# Design review: a nanobody against Paenibacillus ketopantoate hydroxymethyltransferase

Target sequence: MITTKYLQEVAAYTDRRIAKVTLNGSYDITTFTVKKVSTSTIELEYMIKAADINAVSLLQLKASNGDIISSNEVYIPVIADTVIKQFIEVKGV

Starting nanobody: QLQLVESGGGLVQAGGSMRLSCAASRNIDKDMMGWHRQAPGKQRELVAKIQGNYWMYADSVKGRFTISRDNTKNTVYLQMNSLKVEDTAVYYCAAFVIGQKTEYWGQGTQVTVSS

In silico complex, binder last:
Amino acid sequence: MITTKYLQEVAAYTDRRIAKVTLNGSYDITTFTVKKVSTSTIELEYMIKAADINAVSLLQLKASNGDIISSNEVYIPVIADTVIKQFIEVKGV
Amino acid sequence: QLQLVESGGGLVQAGGSMRLSCAASRNIDKDMMGWHRQAPGKQRELVAKIQGNYWMYADSVKGRFTISRDNTKNTVYLQMNSLKVEDTAVYYCAAFVIGQKTEYWGQGTQVTVSS
């Protein structure tokens, strides 16, 4: 069984790798209002500005070198500035 | 194919709280569920949405509104605290079925915040 301490280390490593959010494959957000690890859960918070984009269909977390850490099909109509809160739990099984 | 029924709206004083409920006609575990609102003369706007491990909020309601889901009851909730007159609108429950790329909407429930 993967230990709780090791899951916390994997979460901390993953948090350090996350550098940006890429929307629709091309629009990057590099500023997070929250980016922290608590136990084995990564908490992210960032804003999508309505002036910059009007709908999001693909939401990716990427490392600074462009490696895709996560990729999710979504549907976010952005008529007004929108706060995204995202929680990533690292689990053994 | 999917029906959504909102309840819980009404009149409330500014600073007050209210909880909206949205009952779905089938299991909603895999759907994007959310609340939108439309004030008179305004475009319908996203209020809150829950999809997998994402919670999404309009900046105007951050810290005051909380979306949650009870999959055993096929129900989505919107807890609204610290209500302002600007929150007055018709609130709609919506579901987006990713595989179908289709939105389903409830009939709406009126929320009126008096000063």

The site centres on the target strand T82–I88 and the neighbouring stretch N72–D81, which is mostly loop. The nanobody's CDR2 pairs with the strand through backbone hydrogen bonds, while CDR1 and CDR3 side chains gather around target Y75.

All structures and binding changes here come from computation, and none has been checked by experiment. Numbering is sequential along each chain, without an antibody scheme. Substitutions are always in the nanobody, and each mutant is made from the working design, the best so far.

## 1. K101→T and E103→D

In CDR3, K101 has no lasting target contact, and E103 rests against target Y75. For binding, the pair is predicted to be harmful. The mutant cannot be placed reliably on the target. The shorter aspartate may fall short of Y75, but either substitution could be responsible.

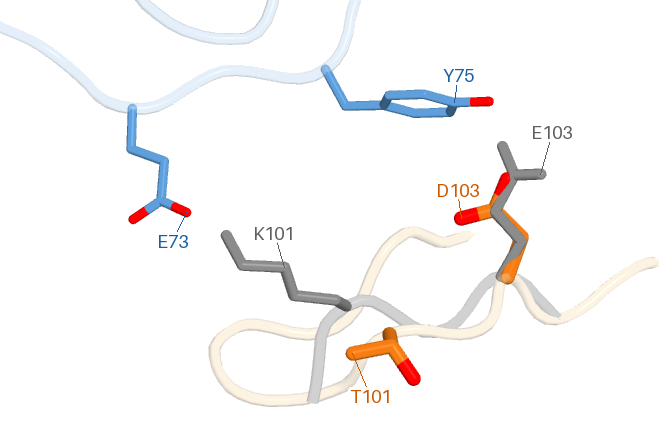
K101→T and E103→D are overlaid on the earlier pose near target E73 and Y75, with old side chains gray, new ones orange and target residues blue. The close-ups each come from a single predicted structure, whose polar contacts are dashed; the text follows the consensus of the predictions, so the two can differ.

## 2. Q51→Y

Q51 in CDR2 hydrogen-bonds to the backbone of target E73 and touches target V74. The mutant's modelled grip is looser than before. No dependable pose emerges; a bulky ring probably cannot reproduce the amide's bond to the backbone.

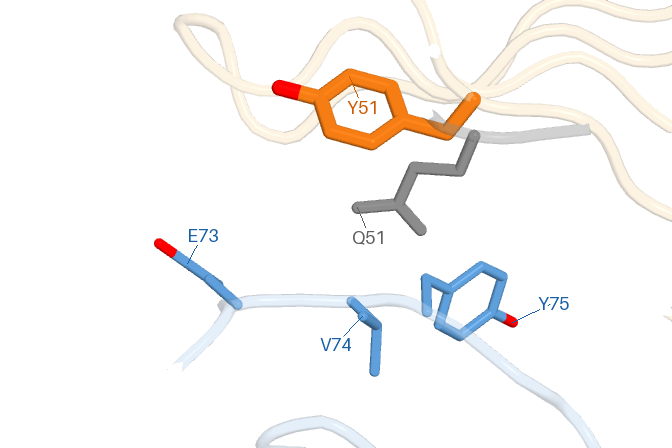
Q51→Y is overlaid on the earlier pose beside target E73, V74 and Y75.

## 3. Y57→Q and A58→R

In CDR2, Y57 pairs its backbone with target V83 and leans on target K85, while A58 grazes target D81 and T82. The computed effect on binding is detrimental. The binding geometry becomes uncertain, perhaps because the ring is lost or because arginine crowds the paired strands.

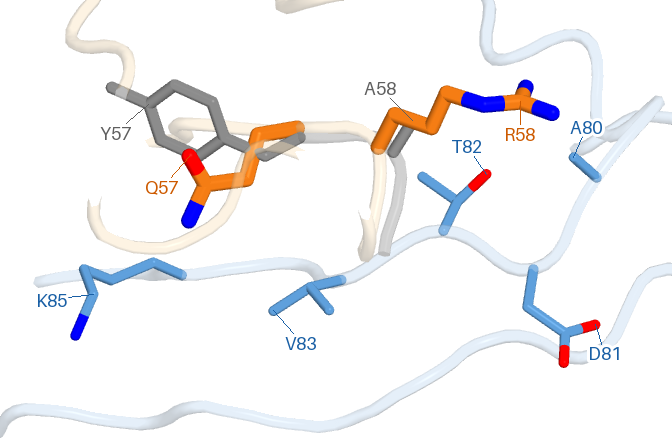
Y57→Q and A58→R are shown with target A80–V83 and K85.

## 4. M32→F and E103→D

M32 in CDR1 contacts target V74 and Y75, and E103 also meets Y75. Relative to the working design, these substitutions are expected to weaken binding. Both alter the surroundings of Y75, but without a trustworthy pose the cause stays open.

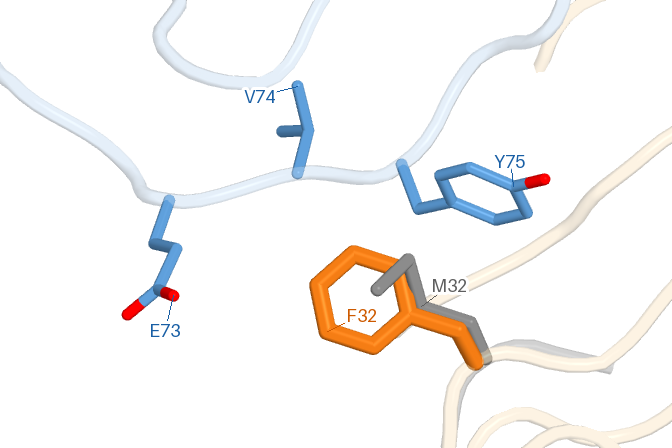
M32→F is overlaid on the earlier pose near target E73, V74 and Y75.

## 5. Y54→F

Y54 in CDR2 lies against target L59, N72 and Q86, hydrogen-bonding to N72 and Q86. Applied to this binder, the substitution is predicted to be strongly beneficial, and it enters the working design. F54 keeps the same neighbours without the hydrogen bonds. Those bonds may not repay the cost of stripping water from the hydroxyl.

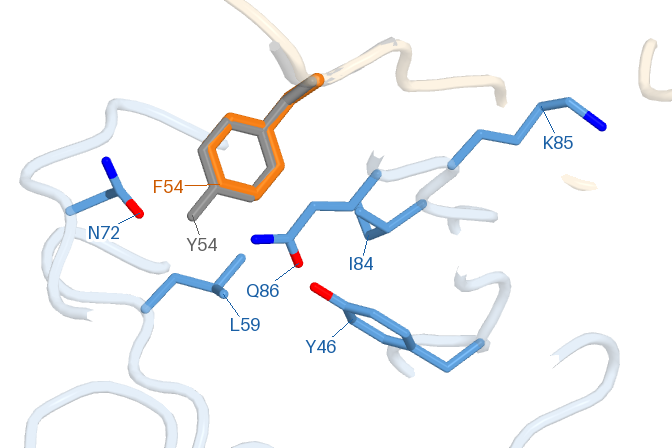
Y54→F is shown among target Y46, L59, N72 and I84–Q86.

## 6. N53→I and W55→K

In CDR2, N53 hydrogen-bonds to the backbone of target F87, W55 pairs with the backbone of target K85, and both touch F87. For binding, the change is computed to be very harmful. The mutant has no convincing placement. Losing either asparagine's polar group or tryptophan's broad ring could unsettle this end of the pairing.

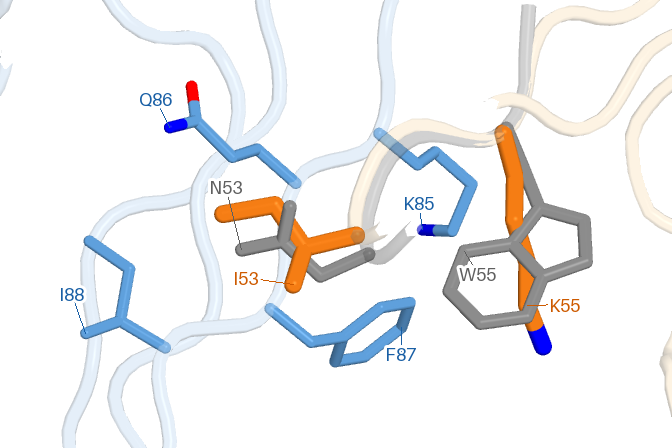
N53→I and W55→K are shown along target K85–I88.

## 7. F54→Y and F96→V

F54 touches target L59, N72 and Q86, and F96 in CDR3 touches target Y75. This mutant's predicted grip is far looser. Y54 regains its hydrogen bonds, and V96 still reaches Y75. Undoing mutant 5 could explain the loss, so little can be concluded about valine.

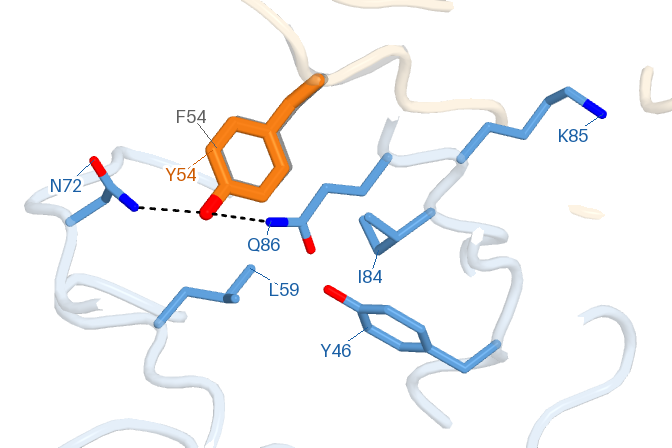
F54→Y is shown among target Y46, L59, N72 and I84–Q86.

## 8. F54→T and M56→Y

F54 sits against target L59, N72 and Q86, while M56 in CDR2 lies against target I76 and I84. For modelled binding, the pair is severely detrimental. No reliable complex results. Threonine may leave too little nonpolar surface, and tyrosine may fit poorly against the isoleucines.

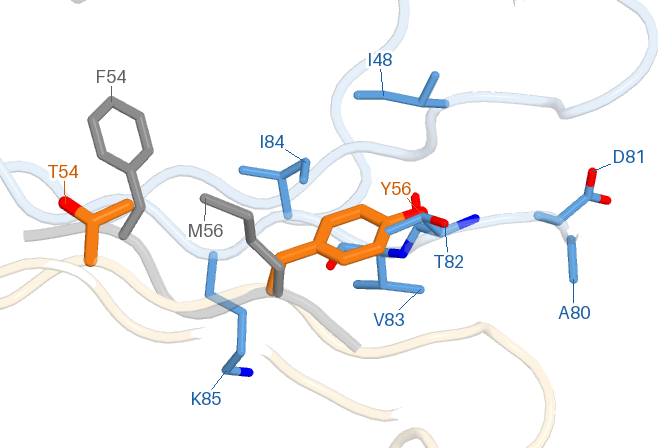
F54→T and M56→Y are overlaid on the earlier pose near target I48 and A80–K85.

## 9. M32→F and F54→L

M32 contacts target V74 and Y75, and F54 contacts target L59, N72 and Q86. Relative to the working design, the pair is expected to improve binding, and both substitutions are carried forward. F32 keeps methionine's partners, while L54 retains only Q86.

A ring at 32 may fit the loop more snugly, or leucine may sit more easily at 54, but the contacts do not settle it. F32 also appears in the unfavorable mutant 4, so its own contribution is unclear.

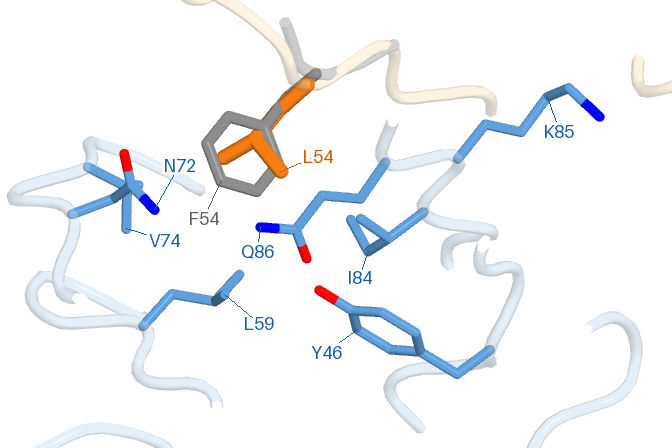
F54→L is shown with target residues including L59, N72, V74 and Q86.

## 10. F96→M

F96 rests against target Y75. Applied here, the substitution is predicted to be about neutral for binding, and the working design stays unchanged. M96 keeps the contact, which suggests that it does not require an aromatic ring.

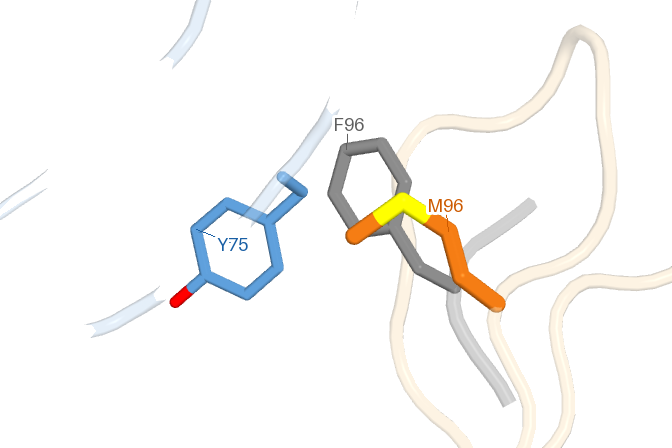
F96→M is shown beside target Y75.

## 11. M56→Y

M56 lies against target I76 and I84. For binding, this substitution is computed to be very harmful. The mutant cannot be positioned with confidence. Flexible methionine probably fits a space that a rigid, polar-tipped ring cannot, which could also account for mutant 8.

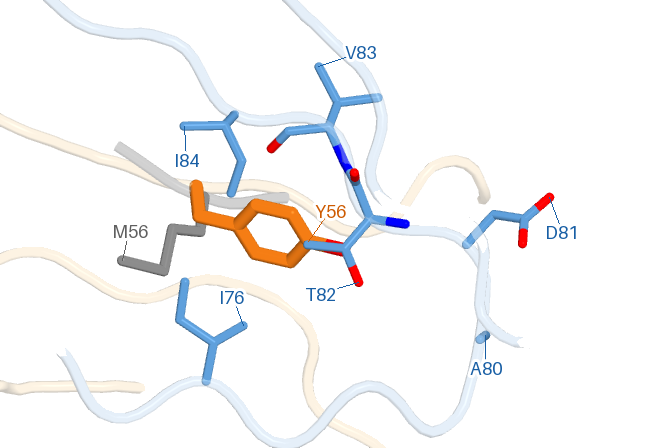
M56→Y is overlaid on the earlier pose near target I76 and A80–I84.

## 12. M33→E and F96→M

M33 in CDR1 makes no persistent target contact, and F96 touches target Y75. The mutant's predicted grip is tighter, and both substitutions join the working design. M96 meets Y75, while E33 finds no steady partner on the target. Elsewhere, nanobody E45 gains contact with target I79, and F32 loses contact with target V74.

Since F96→M alone is about neutral, the gain points to E33, by itself or together with M96. Its effect is presumably indirect.

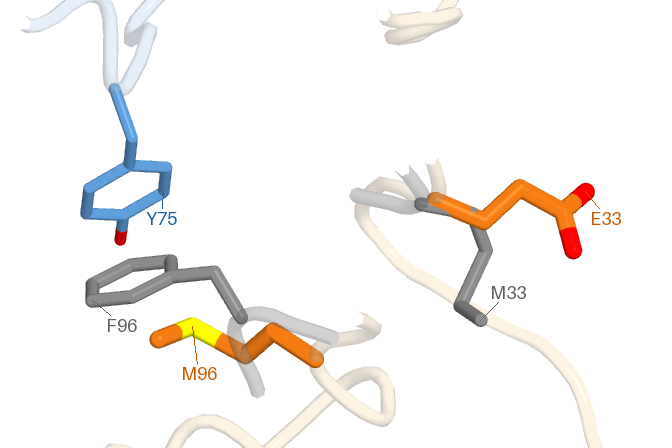
M33→E and F96→M are shown with target Y75.

## 13. L54→V and W55→E

L54 touches target Q86, while W55 pairs with the backbone of target K85 and lies against target F87. The expected effect on binding is strongly detrimental. Both new residues keep these contacts, but nanobody E45 leaves target I79 and nanobody D59 leaves target V83. The smaller side chains probably bury less surface, and glutamate is a poor match for the F87 ring.

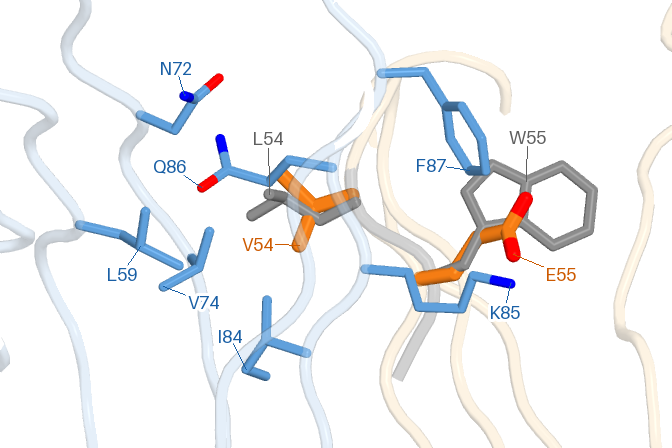
L54→V and W55→E are shown with target L59, N72, V74 and I84–F87.

## 14. N53→W and Y57→T

N53 touches target F87 and hydrogen-bonds to its backbone through both main chain and side chain; Y57 pairs with target V83. Relative to the working design, predicted binding is far weaker.

The backbone pairing survives, and W53 reaches target N72, V74 and Q86, but the side-chain bond to F87 is gone. Nanobody F32 and K49 lose target Y75, and nanobody E45 loses target I79. The large ring may push that loop away, though T57 could contribute.

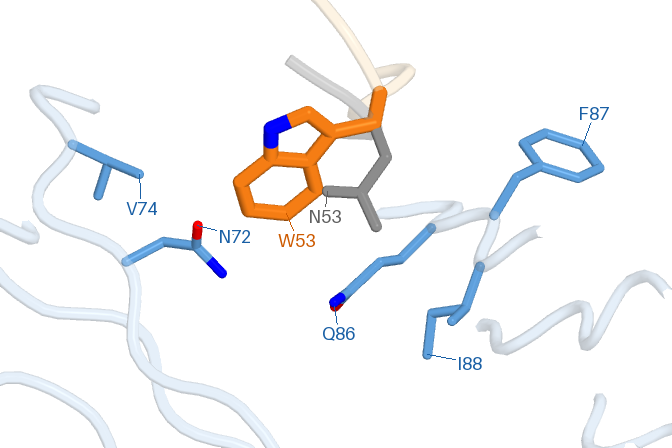
N53→W is shown with target N72, V74 and Q86–I88.

## 15. N53→P and Y57→V

N53 again starts out bonded to and touching target F87, with Y57 paired to target V83. Applied to this binder, the pair is predicted to be highly detrimental to binding. P53 keeps only a backbone bond to F87, V57 adds contact with V83, and nanobody E45 loses target I79. The missing amide is a plausible cause, as are proline's rigidity and the lost ring at 57.

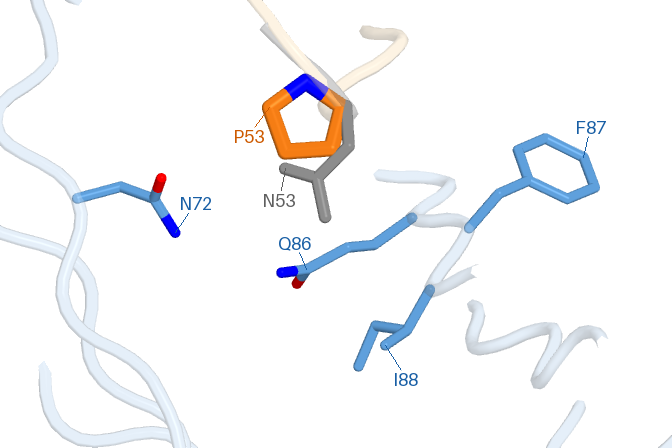
N53→P is shown with target N72 and Q86–I88.

## 16. N53→H and W55→V

N53 and W55 both touch target F87 and bond to the target backbone at F87 and K85, respectively. For binding, the substitutions are computed to be very harmful. The backbone pairing persists, but neither new side chain engages F87, and nanobody E45 loses target I79. Strand pairing alone seems unable to make up for those side chains.

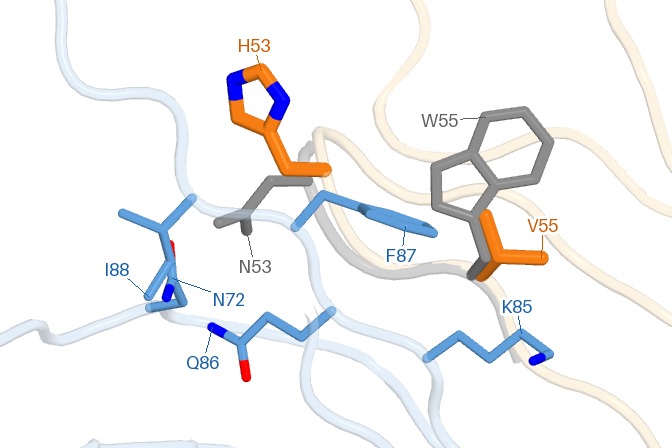
N53→H and W55→V are shown with target N72 and K85–I88.

## The best design and what the target wants

Mutant 12 is the best design, with predicted binding far better than the start. It carries M32→F, M33→E, Y54→L and F96→M.

Final sequence: QLQLVESGGGLVQAGGSMRLSCAASRNIDKDFEGWHRQAPGKQRELVAKIQGNLWMYADSVKGRFTISRDNTKNTVYLQMNSLKVEDTAVYYCAAMVIGQKTEYWGQGTQVTVSS

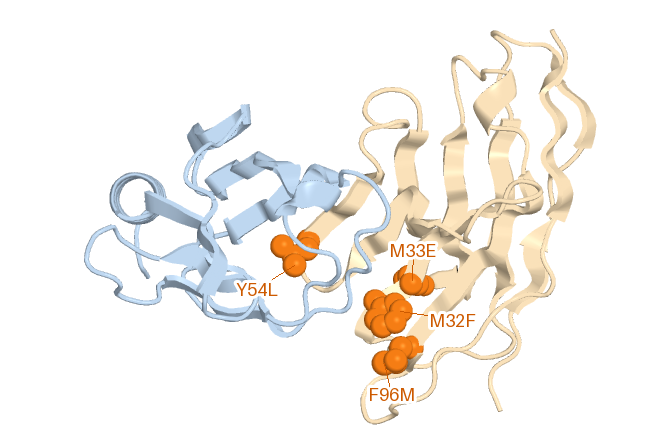
The final complex shows the target in pale blue and the nanobody in pale orange, with side chains that differ from the start as orange spheres.

The predictions favor a binder whose backbone at N53, W55, Y57 and D59 pairs with target F87, K85, V83 and D81. Along this strand they favor a small amide at 53, a broad aromatic at 55 and tyrosine at 57. Every mutant that replaces one of these fares worse, although none is changed alone.

Position 54 does best with phenylalanine or leucine, and removing the tyrosine hydroxyl is the clearest single gain despite the hydrogen bonds lost. Tyrosine is also disfavored at 51, where glutamine bonds to the backbone of target E73 and Y75, and at 56, where flexible methionine meets target I76 and I84.

Around target Y75, the best model has nonpolar side chains at 32 and 96, with phenylalanine and methionine about equal at 96. Glutamate at 33 is favored alongside M96 without any steady target contact. Nanobody K49 bonds to the Y75 backbone and nanobody K62 forms a salt bridge with target E45, but neither is tested. Overall, the predictions favor preserving the side chains around the paired strands, since several mutants keep the backbone bonds and still fare far worse.